Copper Resistance Protein CopZ and an Antibody Fv: Substitutions at a Modeled Interface

The target was copper resistance protein CopZ from Gemmatimonadota, shown here as a sequence that may be one domain of the whole protein: MERITLKVSGMSCGHCVQAVRKAITAVEGATLEQLAIGSATVAYDPSRTTVGALIEAVGDAGYDAQEVT

The binder was an antibody Fv with a heavy chain (HC) and a light chain (LC), each numbered sequentially from its own first residue: VH: EVQLVESGGGLVQPGGSLRLSCATSGFTLGDFLMSWVRQPPGKALEWLGFIRNEFDGSTTEYSASVKGRFSISRDNSQSILYLQMNTLRAEDSATYYCARLRMGSPAMFYWGQGTSVTVSS VL: DIVMTQSPSSLAVSAGEKVTMSCKSSQSLFDSDINQNNLAWYQQKPGQSPKLLIYWASTRRSGVPDRFTGSGSGTDFTLTINGVQAEDLAVYYCKQSYSGLTFGGGTKLELK

Modelled complex:
Amino acid sequence: MERITLKVSGMSCGHCVQAVRKAITAVEGATLEQLAIGSATVAYDPSRTTVGALIEAVGDAGYDAQEVT
Amino acid sequence: EVQLVESGGGLVQPGGSLRLSCATSGFTLGDFLMSWVRQPPGKALEWLGFIRNEFDGSTTEYSASVKGRFSISRDNSQSILYLQMNTLRAEDSATYYCARLRMGSPAMFYWGQGTSVTVSS
Amino acid sequence: DIVMTQSPSSLAVSAGEKVTMSCKSSQSLFDSDINQNNLAWYQQKPGQSPKLLIYWASTRRSGVPDRFTGSGSGTDFTLTINGVQAEDLAVYYCKQSYSGLTFGGGTKLELK
């Protein structure tokens, strides 16, 4: 398990948070640990998924995500 | 699967009006930033305007070239985005596309196939 | 209004060559709040709708081949195709989204 924080642009309220939560929890091999407006912390199994897949899942919910180092 | 399908294009006389539709599927229309873009034959893409998600109040913005003549709306229950075009001119002749954007970039990740509008007497 | 200038307007290259094309904006597209440039590149093949290749100046959309590279910051941006293929024949548009949205005039890529 690796942990990553994503900066999520374009989030402004609780409905956005719900949409992002749904998107991340649907990714096999990923567990959402923290979620707030503008930020998500995700634990993931690198043998089952990737940071890129997490970013695309958030993108499919309508928001741009980027990795925070 | 995300799909966008434009319809309602055709031949119209100068000064006339036309309403374009963009049928959407595979997502909840009201949750997304949506845009219209046009392209005259053989020319560059031109952004026309967008409508924000319901959550941001469904507010609209328009390019200077169409502001006051065009309006963007949607029917979220039917999953249809609209472009109302009034006071049409010959230079409005183009292929019209709808697009779904991401909020942070904003980049147009999904495009329809387009519908053709010809403004001619 | 932000003016977007693309150059050249057209170019022809042989398959396998490296191609570069320029996009310049009349003002900076760098957004310090997100530490990204609000610049995207689109590909439009004949008779088709545009497709997004690159956003935030250098981020490839998932599924875009590695031969496409976006670079630049501020007002000067470049799209590079390393090893042009036949299916890359298209018009390429840059677009700013810093203030409103504005497309460039396009660069037409042809193969010799």

Both the structures and the binding outcomes described below were computed from models of the two proteins together; none was measured.

The first round tried HC F109->K. In the starting design, F109 sat in the third heavy-chain loop and made only a glancing contact with target D64. The substitution was predicted to weaken binding to the target. The lysine could not be placed reliably in the model. A positive charge near an acidic residue might have been expected to help, so the result suggests that the aromatic ring was worth more here than the charge. The template was unchanged.

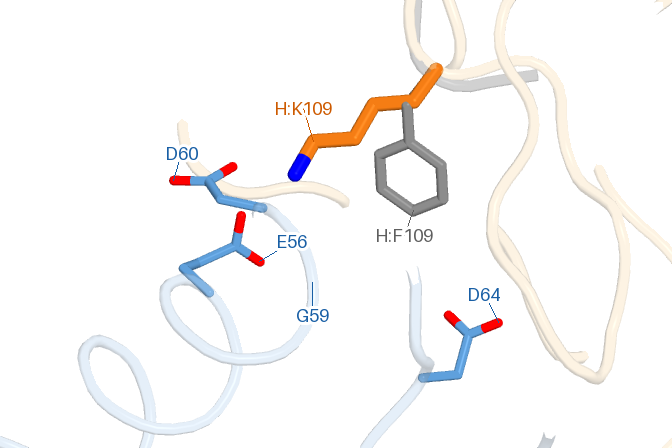
HC F109->K laid onto the earlier design's pose, near target E56, G59, D60 and D64; the old side chain is gray, the new one orange and the target's residues blue. Throughout, dashed lines are the polar contacts of just the one model drawn; a bond that most other predictions lack is treated as absent in the text.

The next round turned to HC R102->K, in the same loop. R102 formed a salt bridge with target E56 and D64, its side chain hydrogen-bonded to the backbone of G59, and it packed against G59, G62 and D64. Edited this way, the binder was predicted to hold the target less strongly. No dependable position emerged for the lysine. It keeps the positive charge but has fewer hydrogen-bonding groups than arginine, which probably matters where one side chain serves several partners. R102 stayed.

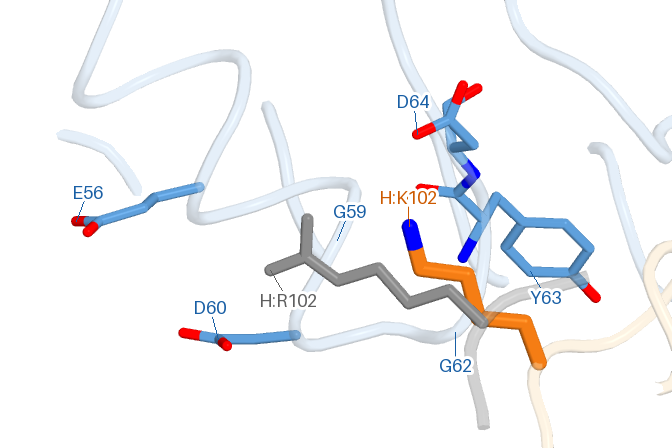
HC R102->K beside target E56, G59, D60, G62, Y63 and D64.

The light chain came next, with LC Q36->K in its first loop. Q36 brushed against target Q66 without a firm contact. With the lysine in place, the target was predicted to be engaged worse than by the template. The model gave no trustworthy view of the new side chain, so the contacts explain little. One possibility is that a charge suited neutral Q66 less well than glutamine's uncharged amide did. The template kept Q36.

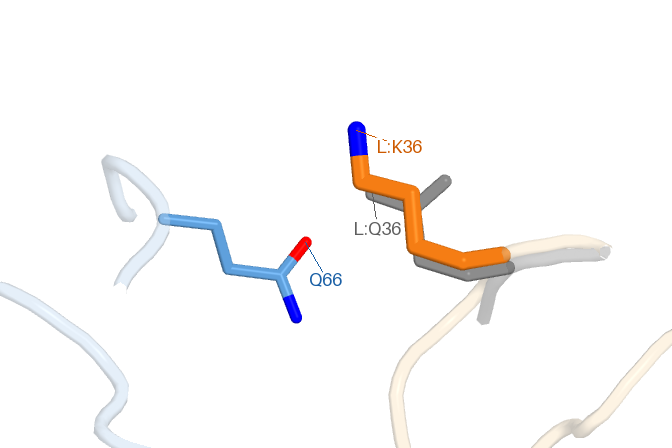
LC Q36->K facing target Q66.

Two heavy-chain substitutions were then made together, F32->Y + S105->N. F32, in the first loop, packed on target A61 and G62. S105, in the third, hydrogen-bonded to D64 through both its backbone and its side chain. According to the prediction, the pair made the binder worse at holding the target. Neither new residue had a reliable placement. Tyrosine adds a polar group to a ring that had rested on a small, largely nonpolar patch, and asparagine is bulkier than serine, but the round cannot say which change did the harm. Both were dropped.

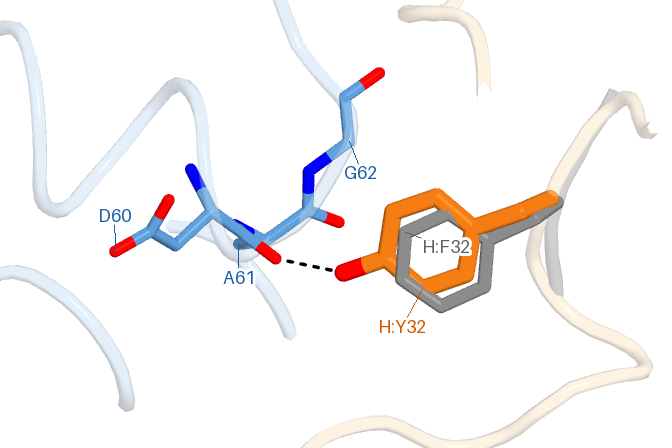
HC F32->Y, one of the round's two substitutions, near target D60, A61 and G62.

LC position 36 was revisited with Q36->N, again starting from a residue that only grazed target Q66. Between this variant and the template, the variant was predicted to bind more weakly. The asparagine's position was also uncertain. It carries the same amide as glutamine on a shorter side chain, so reach may count here as well as neutrality. Q36 remained in the template.

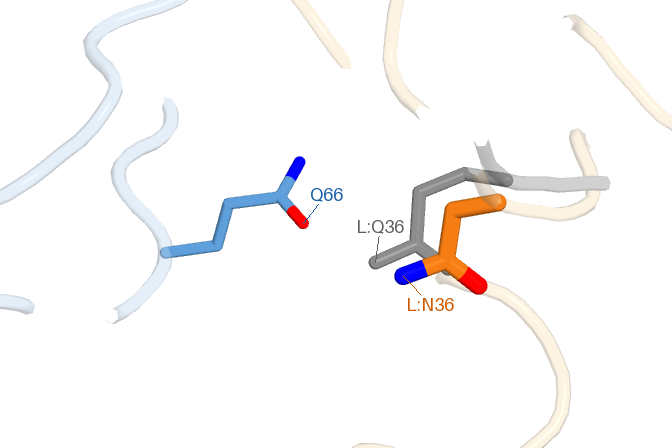
LC Q36->N facing target Q66.

The following round made HC F55->Y, in the second heavy-chain loop, where F55 packed on target C13 and H15. The substitution was predicted to strengthen binding to the target. Y55 kept the packing on both residues and added a hydrogen bond to H15. The likely reason is that tyrosine retained the aromatic surface while giving the polar histidine a partner. Y55 was carried forward into the template.

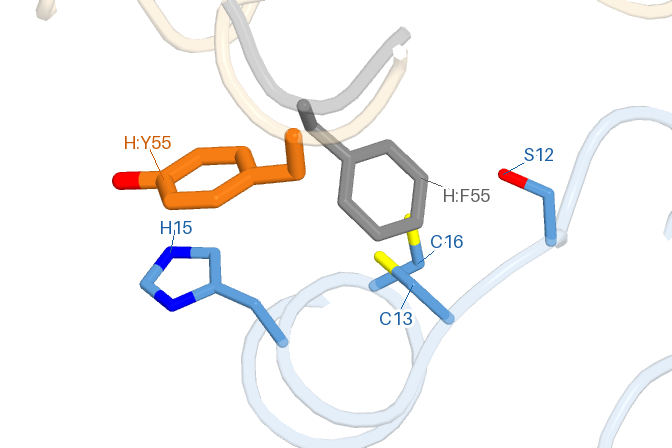
HC F55->Y near target S12, C13, H15 and C16.

On that template, HC G104->Q was tried in the third loop. G104 had no side chain to offer; its contribution was a backbone hydrogen bond to target D64. With this edit, the binder was predicted to bind the target far less strongly. The glutamine had no settled pose. A plausible reading is that the loop, as it then stood, could not accommodate a long side chain at this point. G104 was kept.

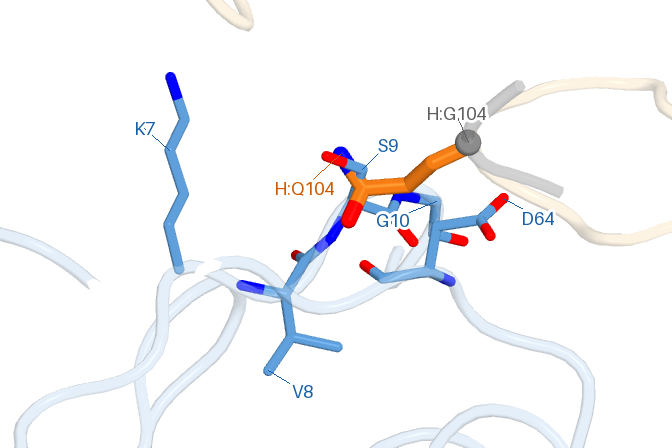
HC G104->Q laid onto the earlier design's pose, near target K7, V8, S9, G10 and D64.

The same glycine was then replaced by leucine, HC G104->L, with the same backbone hydrogen bond to target D64 at stake. With leucine in place, the target was predicted to be engaged far worse than by the template. The leucine, too, lacked a reliable position. Since a polar and a nonpolar side chain had both fared badly, added bulk looks a likelier problem than polarity. The template still carried G104.

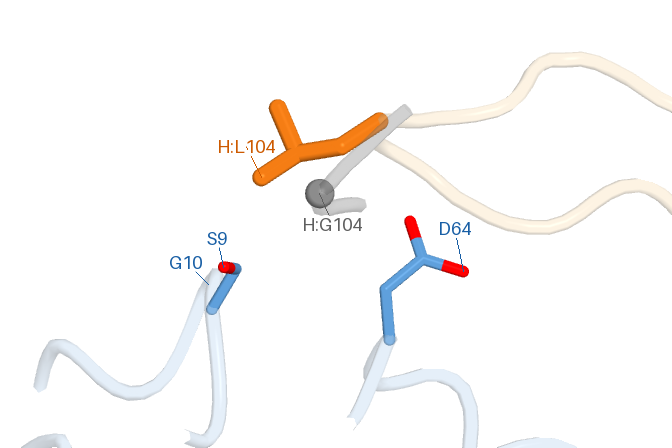
HC G104->L near target S9, G10 and D64.

Another round combined HC G104->Q + P106->L. G104 again supplied its backbone hydrogen bond to target D64, while P106, two residues along, had no steady contact with the target. According to the prediction, the pair made the binder far better at holding the target. Q104 kept the backbone hydrogen bond to D64 and now packed on S9; L106 still touched nothing steadily. Because G104->Q alone had been predicted to do great harm, its success here depended on the partner change. Replacing rigid proline may have let the loop adjust, though P106->L was never tested alone. Both substitutions joined the template.

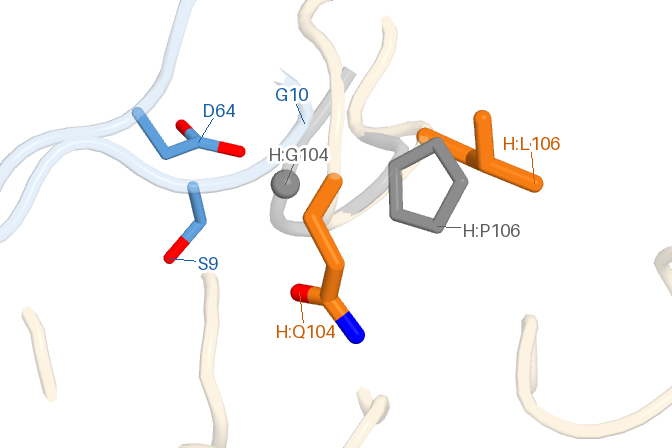
HC G104->Q and P106->L near target S9, G10 and D64.

HC D31->N followed, in the first heavy-chain loop, where D31 lightly touched target H15. Set against the template, the variant was predicted to bind more weakly. N31 lost the touch on H15, although Q104 gained packing on D64. The aspartate's negative charge may have suited the nearby histidine, and asparagine lacks it. D31 was retained.

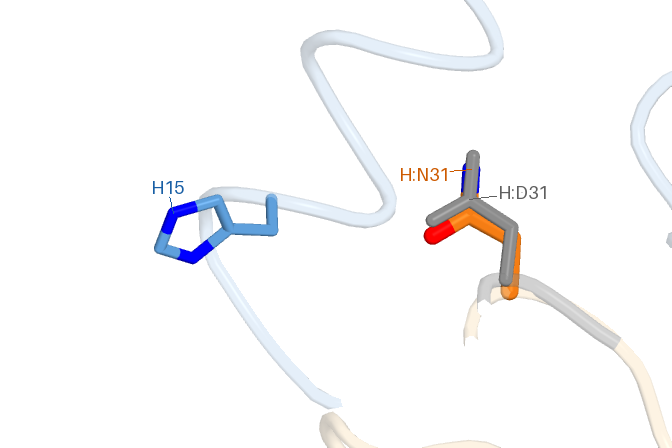
HC D31->N near target H15.

The same position was next changed to serine, HC D31->S, with the same light touch on target H15 to lose. This substitution was predicted to weaken binding to the target greatly. S31 made no steady contact, while Y55 gained packing on C13. Serine lacks the charge and is also shorter, which fits a larger loss than asparagine's, but so slight an original contact does not fully account for it. D31 stayed again.

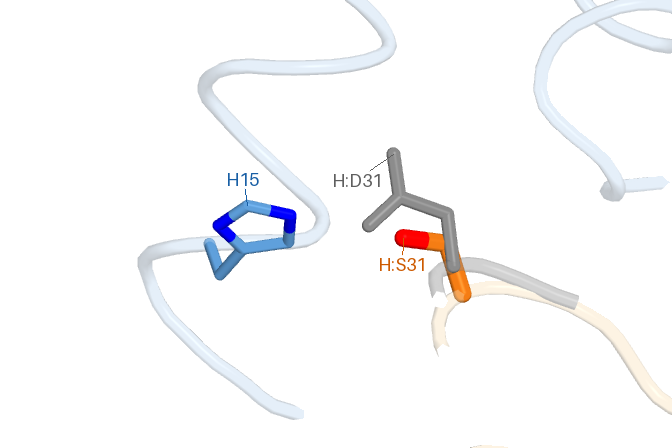
HC D31->S near target H15.

HC R102->S returned to the arginine. In the current template, R102 hydrogen-bonded to the backbone of target G59 and packed on G59, G62 and D64; the earlier salt bridge was no longer among its contacts. Edited to serine, the binder was predicted to hold the target far less strongly. The serine could not be placed with confidence. It is too small to replace arginine's broad packing and has no charge to offer an acidic surface. The template kept R102.

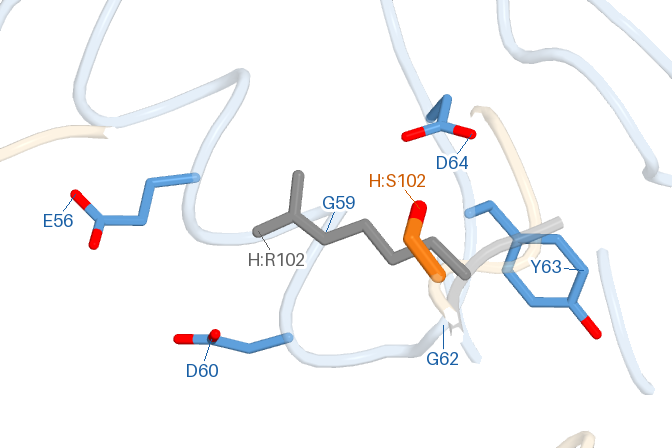
HC R102->S laid onto the earlier design's pose, near target E56, G59, D60, G62, Y63 and D64.

Next door, HC L101->A trimmed a residue that made no steady contact with the target. With alanine in place, the target was predicted to be engaged better than by the template. A101 made no contact either, but N53 gained a hydrogen bond to Y63, Y55 packed on C13, and Q104 packed on D64. The benefit was therefore probably indirect, with a smaller side chain perhaps letting its neighbors settle. A101 was carried forward.

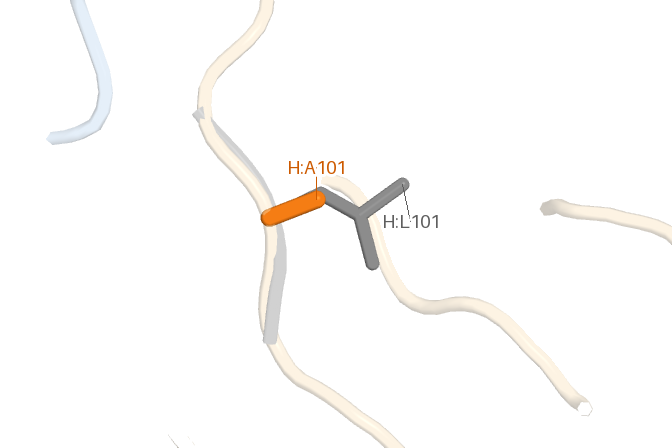
HC L101->A, with no target residue close enough to be drawn.

HC M103->A tested a residue that packed on target G10 and Y63 and shared a backbone-to-backbone hydrogen bond with G62. According to the prediction, the substitution made the binder no better or worse at holding the target. A103 preserved all of these contacts. The longer methionine side chain seems to have added little beyond what alanine and the backbone supplied. The template retained M103.

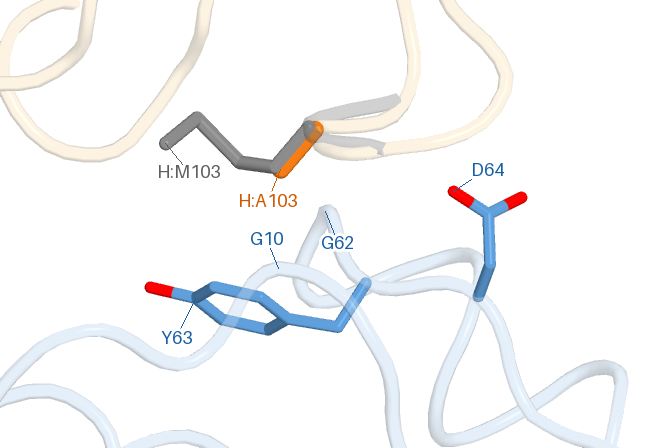
HC M103->A near target G10, G62, Y63 and D64.

A further round paired HC Y110->F + LC I34->L. Y110 barely reached target D60, and I34 made a backbone hydrogen bond to Q66. Compared with the template, the double variant was predicted to bind more weakly. F110 had no steady contact, whereas L34 kept its backbone bond. Elsewhere, M103 lost its packing on G10 and LC W56 lost its packing on A65. The blame cannot be divided between the two edits, and neither was kept.

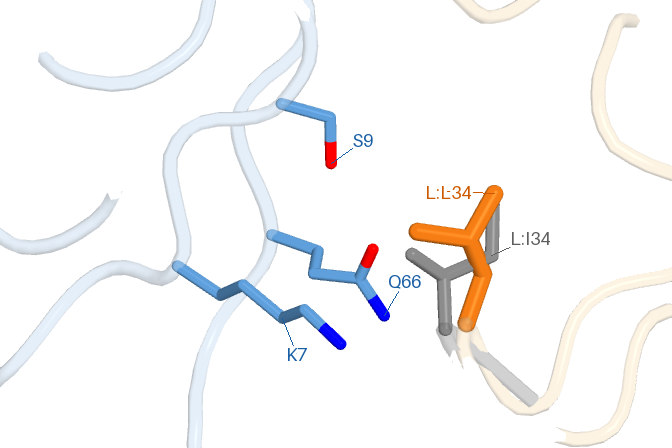
LC I34->L, one of the round's two substitutions, near target K7, S9 and Q66.

The best design overall was therefore the one reached with L101->A, which also carried F55->Y, G104->Q and P106->L, all in the heavy chain. It was predicted to bind far better than the starting design: VH: EVQLVESGGGLVQPGGSLRLSCATSGFTLGDFLMSWVRQPPGKALEWLGFIRNEYDGSTTEYSASVKGRFSISRDNSQSILYLQMNTLRAEDSATYYCARARMQSLAMFYWGQGTSVTVSS VL: DIVMTQSPSSLAVSAGEKVTMSCKSSQSLFDSDINQNNLAWYQQKPGQSPKLLIYWASTRRSGVPDRFTGSGSGTDFTLTINGVQAEDLAVYYCKQSYSGLTFGGGTKLELK

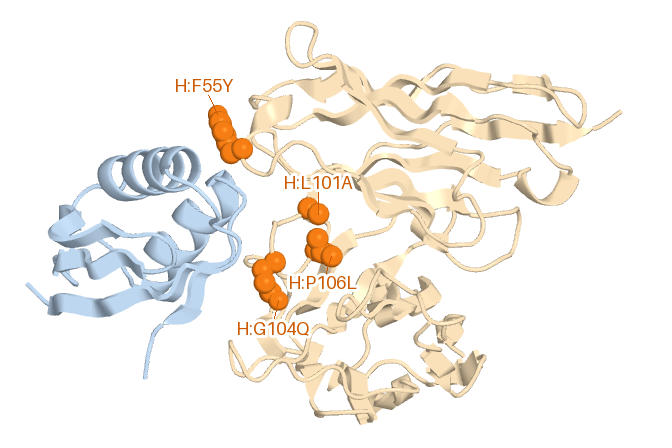
The whole final complex, with the target pale blue, the binder pale orange and the side chains that differ from the start shown as orange spheres.

For this target, the predictions favor a heavy chain that keeps arginine at 102, facing G59, G62 and D64: both lysine and serine lost ground, serine by far the more. At 55 they favor an aromatic residue against C13 and H15, with tyrosine ahead of phenylalanine, although its hydrogen bond to H15 was not retained in the final model. Aspartate at 31 is worth keeping near H15, since neither neutral replacement matched it. F109 also appears better left aromatic than made lysine.

The third heavy-chain loop should be treated as a unit. A side chain at 104 is best avoided beside P106, yet glutamine was strongly favored once 106 became leucine, reaching S9 while its backbone held D64. A small residue at 101 helped without touching the target, and 103 tolerated either methionine or alanine.

On the light chain, the predictions favor Q36 opposite Q66 over a charged or shorter side chain. LC W56 packed on D64, A65 and Q66, and HC D56 hydrogen-bonded to S12, but neither was varied, so their importance rests on contacts alone. The paired changes at HC F32 and S105, and at HC Y110 and LC I34, are best avoided as pairs; what each would do singly remains unknown.